Client: The target is NosL from Neisseriaceae: MLNKLIPIALTGLLLAACGETSDSAKPPPPPKNFTAESKGYYCTMNLTEHVGGKAQIILESRPDEPVWFSTVNQAFGFTRHPGEPKDIAAIYVTDMGQPNSDTAWIDAKTAYYVIESKFVSGMKTVDSVPFSDLAKAEAFAKENGGRVIRFDEMPDEWIYK

The starting minibinder is: VIREFRRLLKELSEEVDDPEEFKYRAQEIYHNFLHKNRKKGRVSNEEARELKRVFFRVLKEFEERYSR

Folding the sequences together gives this model.
Amino acid sequence: MLNKLIPIALTGLLLAACGETSDSAKPPPPPKNFTAESKGYYCTMNLTEHVGGKAQIILESRPDEPVWFSTVNQAFGFTRHPGEPKDIAAIYVTDMGQPNSDTAWIDAKTAYYVIESKFVSGMKTVDSVPFSDLAKAEAFAKENGGRVIRFDEMPDEWIYK
Amino acid sequence: VIREFRRLLKELSEEVDDPEEFKYRAQEIYHNFLHKNRKKGRVSNEEARELKRVFFRVLKEFEERYSR
């Protein structure tokens, strides 16, 4: 029985390691709401004057100053751009399934995204349309075309379209 | 690569006199140019940072010209 303790110890260590997941180290900063003075990072235009999904990225280095995005695709581009900060503490997107979407923030990693739809953003570009509710995402895709994907499935060729 | 990007934005600024239209199209040019040329191996990480600096400098200069 002593010669078999290694498998049991590894199992016990794995169980202890499961209690030390990275998502439990610090709570992510909560989302903030943009104001009339808030400008999109790339477009430098006021977010409040444009329709469509919005995003915010909160950096560990500047936790009180979200990086605002006038489209969801711009936020994905930011995360993949080699010249942008990499100390991301949280990413939030607006829930387009809500009538007050501009104040309805979802963790970007949990959202459902409709891509390749007829939707045109306030920036006159294609965009990903986020939903907290899968059924609403599927209904949107049925009405407007496209397909429902998750955060980690977001294609480069779509976000740079 | 940097010189080519500057030329594209300069040409846009000569074709477009509406500040909002310039911003829409300039950010499209920036993201497309960066992605296309990085995919071809023509943009290093340092060049990507310089493209970013050029992009924001051009936007600022354009805004100052039309916002007084």

Consultant: All structures and binding effects here are computed estimates that only experiments could confirm.

Client: In the first trial, would the binder replacements K23R and K52E be considered affinity-maturing?

Consultant: No, predicted affinity erodes sharply. Binder Lys23 only grazes the target, but Lys52 forms a salt bridge with target Glu84 and hydrogen bonds to Tyr41 and the Gly83 backbone. Glutamate there would probably repel Glu84, though the variant has no reliable pose. The starting design remains the template, the best so far, on which each trial builds.

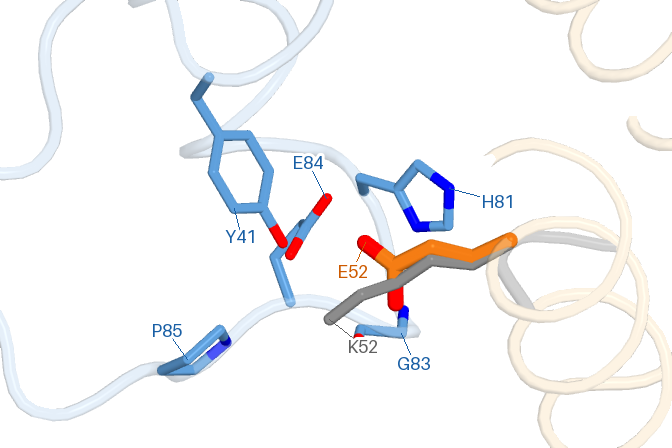
K52E is overlaid on the template's pose near target Tyr41 and Glu84, with the old side chain gray, the new one orange and target residues blue. Dashes in these pictures mark polar contacts in a single prediction; the text counts only contacts that most of the models share.

Client: Is K23W with A48K expected to increase affinity for the target?

Consultant: No; a large decrease is expected. Binder Lys23 brushes target Cys43, Thr44 and Met45, while the binder's small Ala48 rests against target Pro82. Either larger side chain might crowd the interface, but no dependable complex emerges to show which.

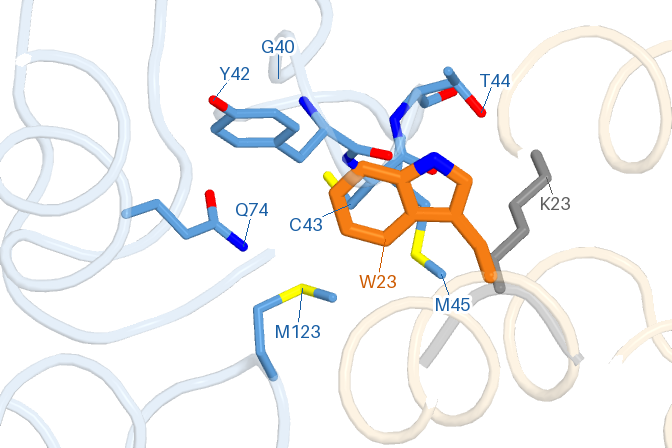
K23W is laid onto the template's pose beside target Cys43, Thr44 and Met45.

Client: Should I expect Y24M with R38K to leave binding intact, or change it?

Consultant: Leave it about intact, by prediction, so the template stays. On binder helix 2, Met24 keeps tyrosine's packing against target Met45 and Met123 but loses Lys124. Binder Lys38 meets target Pro82 as arginine does. The methionine patch seems to accept a nonaromatic partner.

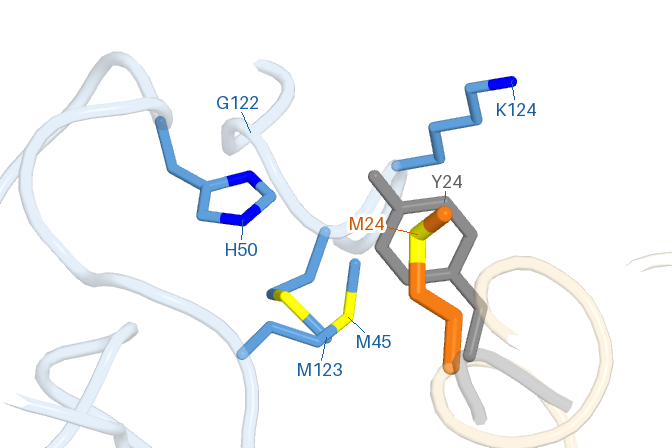
Y24M is shown with target Met45, Met123 and Lys124.

Client: Compare the variant carrying A48I and F55I with the template: which binds more tightly?

Consultant: The template, by a wide predicted margin. On binder helix 3, Ala48 meets target Pro82 and Phe55 meets target Tyr42. The variant cannot be placed confidently; added bulk at 48, lost aromatic packing at 55, or both could be responsible.

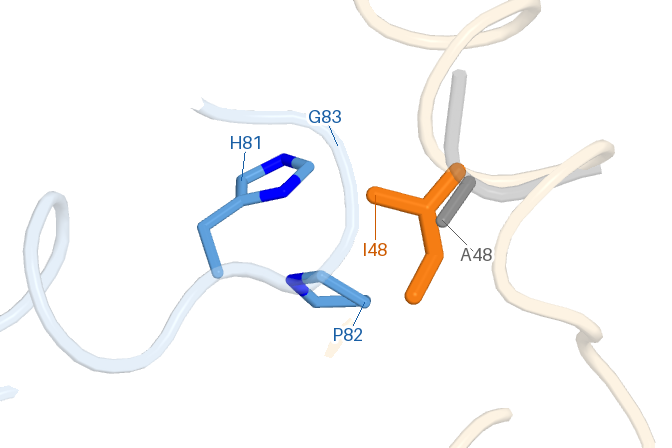
A48I is overlaid on the template's pose near target His81 and Pro82.

Client: Does the H35V variant bind the target more tightly than the template?

Consultant: No; modelled binding is much weaker. Binder His35, on helix 2, lies against target Tyr160. Valine branches close to the backbone and may fit this helical site poorly, though its contacts are uncertain.

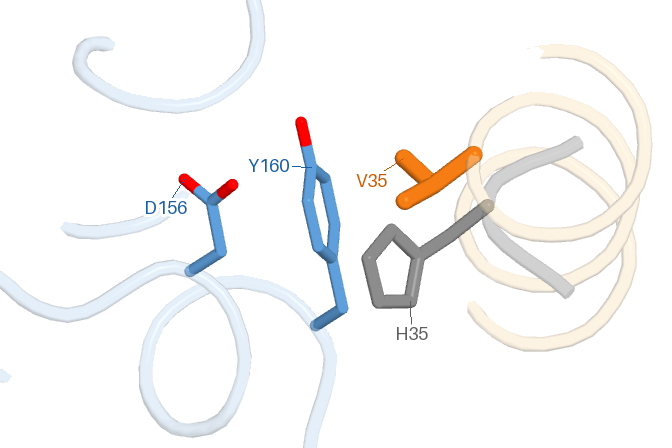
H35V is shown with target Asp156 and Tyr160.

Client: Is Y24F with H35F likely to harm binding?

Consultant: Yes, it is predicted to be harmful. Binder Tyr24 loses its hydroxyl beside target Met45, Met123 and Lys124, and binder position 35 gets a larger, nonpolar ring by target Tyr160. No trustworthy pose results, and the two effects cannot be separated.

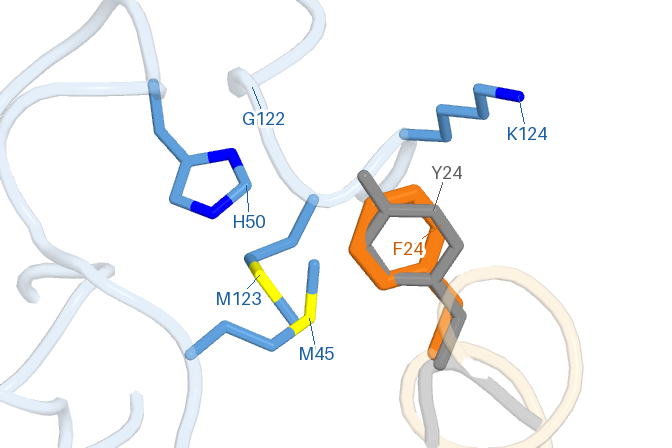
Y24F is shown with target Met45, Met123 and Lys124.

Client: Would R38M with K52I count as affinity-maturing?

Consultant: No, computed affinity falls steeply. Binder Arg38 normally touches target Pro82, and isoleucine cannot reproduce binder Lys52's salt bridge or side-chain hydrogen bonds. Losing that network is a plausible cause, although both positions change and the new arrangement is unresolved.

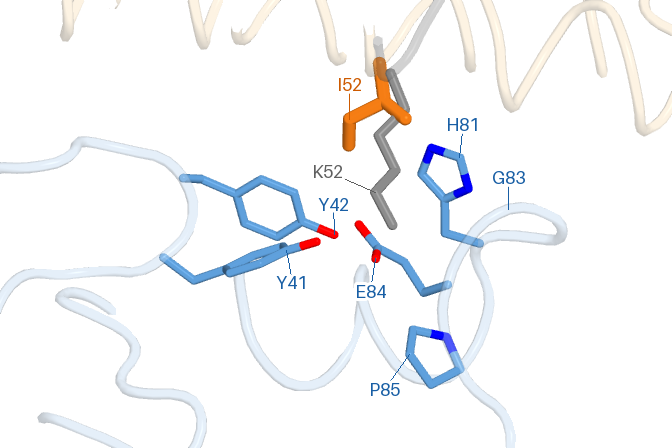
K52I is laid onto the template's pose near target Tyr41, Gly83 and Glu84.

Client: Is L34V with F56L expected to raise affinity?

Consultant: No; a large drop is expected. Binder Leu34 sits against target His81, and binder Phe56 against target Tyr41 and Tyr42. Both replacements are smaller and might leave gaps, but the variant's placement is too uncertain to tell.

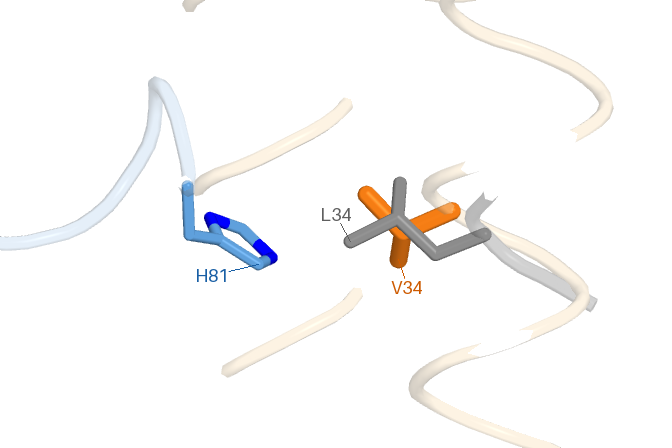
L34V is shown with target His81.

Client: Should H31I leave binding intact, or change it?

Consultant: Change it for the worse, the prediction says. Binder His31, on helix 2, contacts target Tyr42. Branched isoleucine may fit that ring less well than flat histidine, though no clear binding mode emerges.

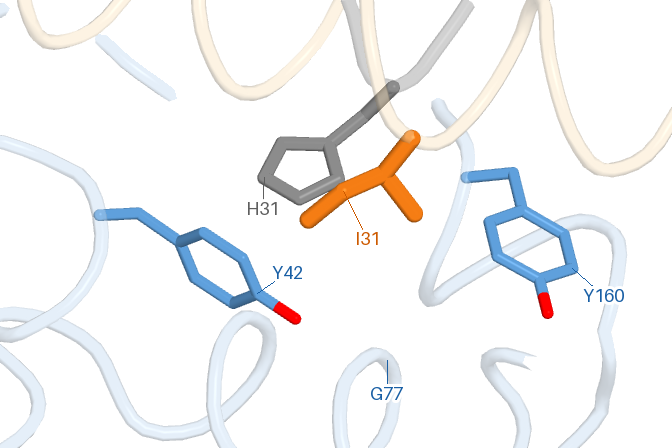
H31I is shown with target Tyr42, Gly77 and Tyr160.

Client: Which binds more tightly, the template or the variant with Q27K and E63D?

Consultant: The template is predicted to. Binder Gln27 skims target Tyr42, Gln74 and Met123, while binder Glu63 has no steady partner. A charge at 27 may suit those partly nonpolar surroundings poorly, but the variant offers no reliable contacts to check.

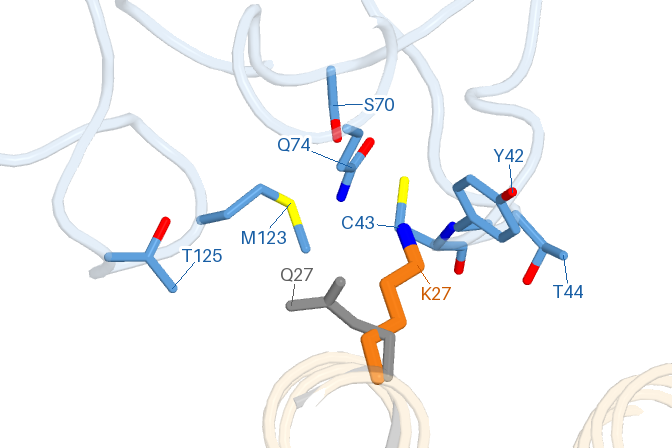
Q27K is overlaid on the template's pose among target Tyr42, Gln74 and Met123.

Client: Does the variant with L34Q and N45M bind more tightly than the template?

Consultant: No; predicted binding is far weaker. Binder Leu34 turns polar beside target His81, and binder Asn45 turns longer and nonpolar beside target Pro82. Either could upset the fit to this target loop; the pose is left undetermined.

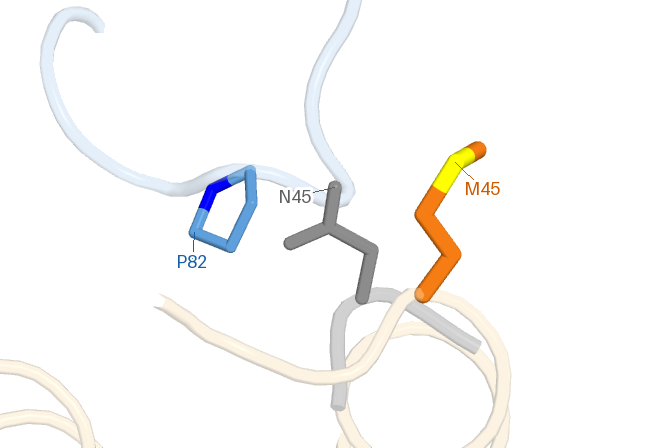
N45M is laid onto the template's pose beside target Pro82.

Client: Is E63V likely to be harmful?

Consultant: Yes, weaker binding is expected. Binder Glu63, on helix 3, makes no consistent target contact and the variant has no dependable pose, so the contacts do not explain this.

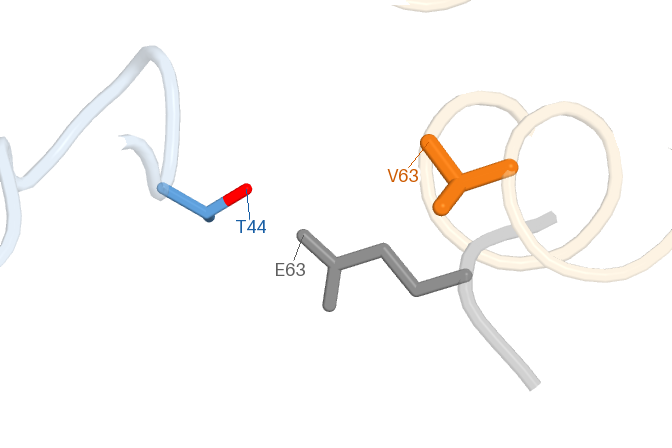
E63V is shown with target Thr44.

Client: Would A48G with K52E mature affinity?

Consultant: No, it greatly erodes predicted affinity. Binder position 48 loses the methyl group facing target Pro82, and binder position 52 again brings a negative charge toward target Glu84. Repulsion is a reasonable inference, though neither replacement is isolated and the geometry is unsettled.

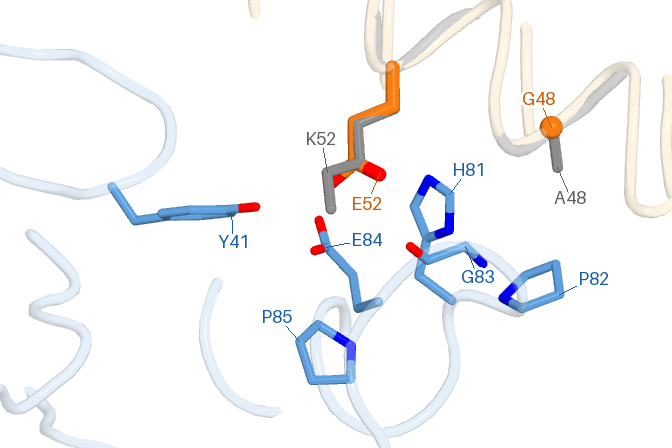
K52E and A48G are overlaid on the template's pose near target Tyr41, Pro82 and Glu84.

Client: Is Q27L with H31M expected to increase affinity?

Consultant: Yes, an increase is expected. Where glutamine makes only glancing contact, binder Leu27 packs against target Tyr42, Cys43 and Gln74. Binder Met31 keeps histidine's contact with target Tyr42 and also reaches Tyr160. Nonpolar side chains seem to fill this area better, though neither earns the credit alone. Both enter the template.

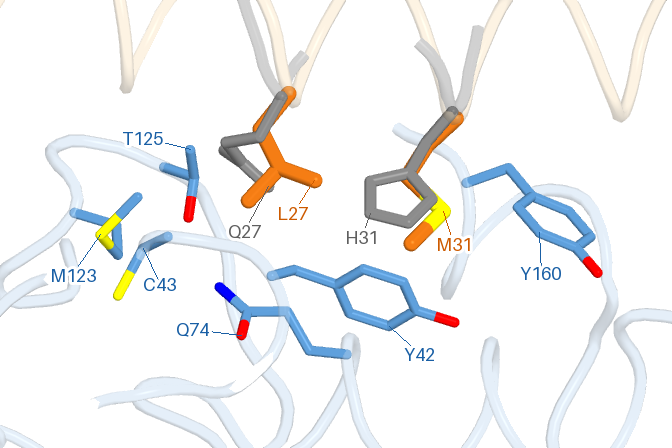
Q27L and H31M are shown with target Tyr42, Cys43, Gln74 and Tyr160.

Client: Should I expect L27K with H35G to preserve binding, or change it?

Consultant: Change it, much for the worse in the model. Lysine puts a charge where binder Leu27 nestles against target Tyr42, Cys43 and Gln74, and glycine removes binder His35's packing against target Asp156 and Tyr160. The variant cannot be positioned reliably, and this trial alone cannot divide the blame.

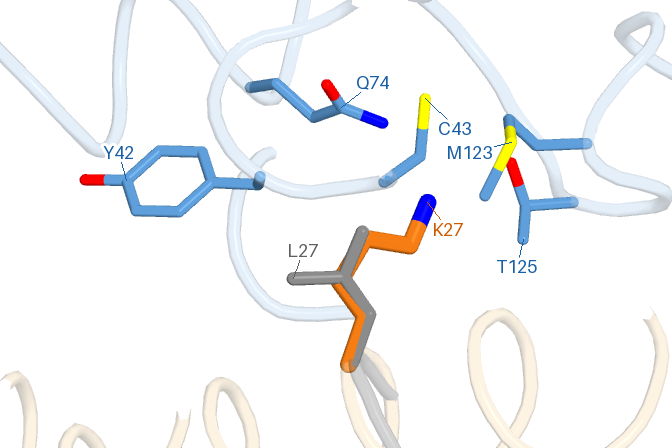
L27K is laid onto the template's pose among target Tyr42, Cys43 and Gln74.

Client: Compare A48E with the template: which binds more tightly?

Consultant: The template, by a large computed margin. Binder Ala48 fits against target Pro82, where glutamate is probably too large or too costly to bury. Its own contacts are unknown, but this single replacement shows that the position is sensitive.

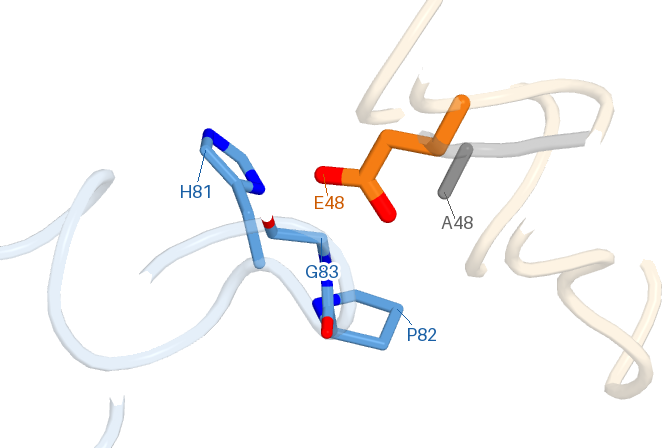
A48E is shown with target His81, Pro82 and Gly83.

Client: Does the variant with H35G alone bind more tightly than the template?

Consultant: Yes, it is predicted to bind far more tightly. Binder His35 leans on target Asp156 and Tyr160, whereas glycine hardly reaches Tyr160. Elsewhere, binder Lys23 gains a hydrogen bond to the target's Thr44 backbone, and target His81 gains a hydrogen bond with the binder's Ala48 backbone and packing from its Lys52. Binder Met31 loses target Tyr42, and binder Leu34 loses target His81.

Removing the side chain may let the binder settle differently, which valine and phenylalanine presumably cannot allow. The result also points to L27K as the liability when paired with H35G. Gly35 joins the template.

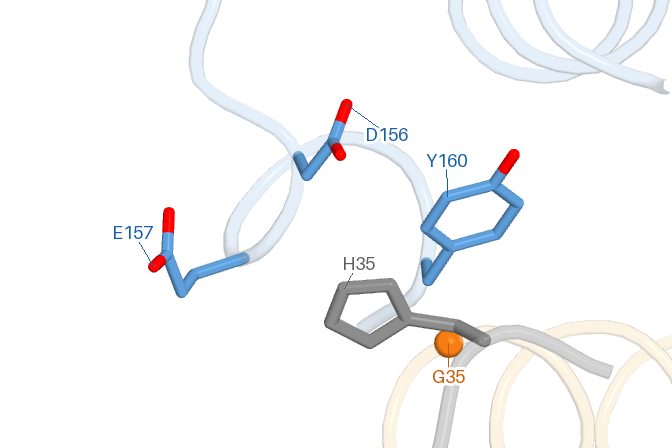
H35G is shown with target Asp156, Glu157 and Tyr160.

Client: Is N45V likely to harm binding?

Consultant: Yes, the predicted harm is large. Binder Val45 touches target Pro82 as asparagine does, but the three contacts gained with Gly35 disappear. Binder Leu34 now meets target His81 and Tyr160, and binder Arg38 forms a salt bridge with target Asp156. The binder seems to shift into a less favorable seating.

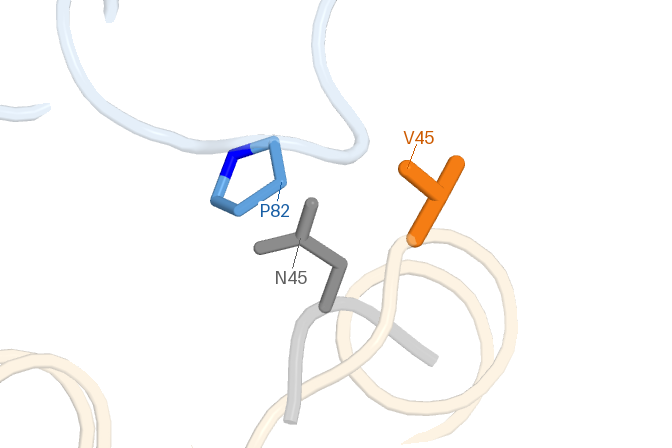
N45V is shown with target Pro82.

Client: Would R38I be considered affinity-maturing?

Consultant: No, it erodes modelled affinity. Binder Arg38 rests on target Pro82, while the shorter isoleucine only grazes it and His81. Binder Leu34 gains target His81 and Tyr160, but binder Lys52 loses its packing against His81. Reach or positive charge may matter at 38, consistent with lysine being tolerated earlier.

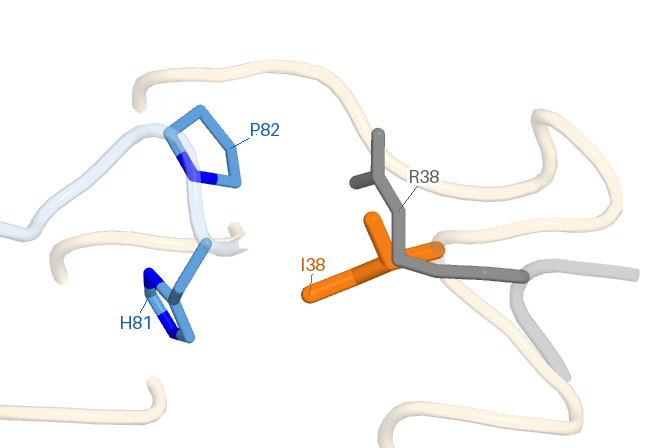
R38I is shown with target His81 and Pro82.

Client: Which design is best overall?

Consultant: The one carrying Q27L, H31M and H35G, which has a confidently modelled interface and is predicted to bind far better than the start: VIREFRRLLKELSEEVDDPEEFKYRALEIYMNFLGKNRKKGRVSNEEARELKRVFFRVLKEFEERYSR

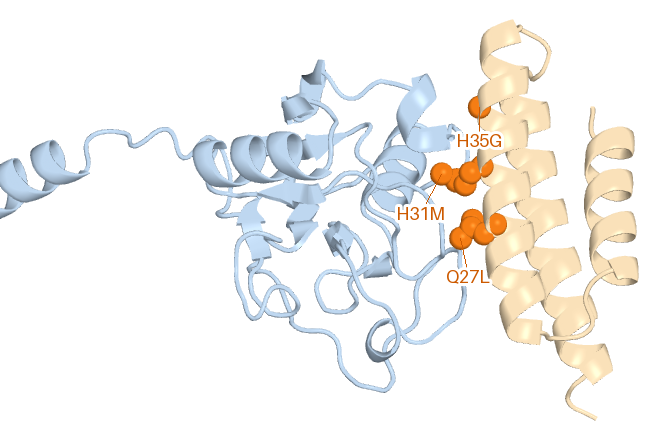
The final complex shows the target in pale blue and the binder in pale orange, with Q27L, H31M and H35G as orange spheres.

Client: What does this target want from a binder?

Consultant: On binder helix 2, the predictions favor nonpolar Leu27 and Met31 together, facing target Tyr42 and Tyr160 respectively, with glycine at 35 and a long, positive side chain at 38. Tyrosine or methionine at binder position 24 can cover target Met45 and Met123.

On binder helix 3, they favor Asn45 and small Ala48 against target Pro82, and Lys52 bonded to target Tyr41, Gly83 and Glu84. Binder Phe55 and Phe56 cover the target's Tyr41 and Tyr42 patch and seem worth keeping, though the evidence for them and for Lys52 comes from paired replacements.

In the binder, they disfavor lysine at 27, glutamate at 48 and probably 52, isoleucine at 31 or 38, and valine at 35, 45 or 63. Overall fit appears to count for more than any one contact, since giving up a side chain can bring a large predicted gain.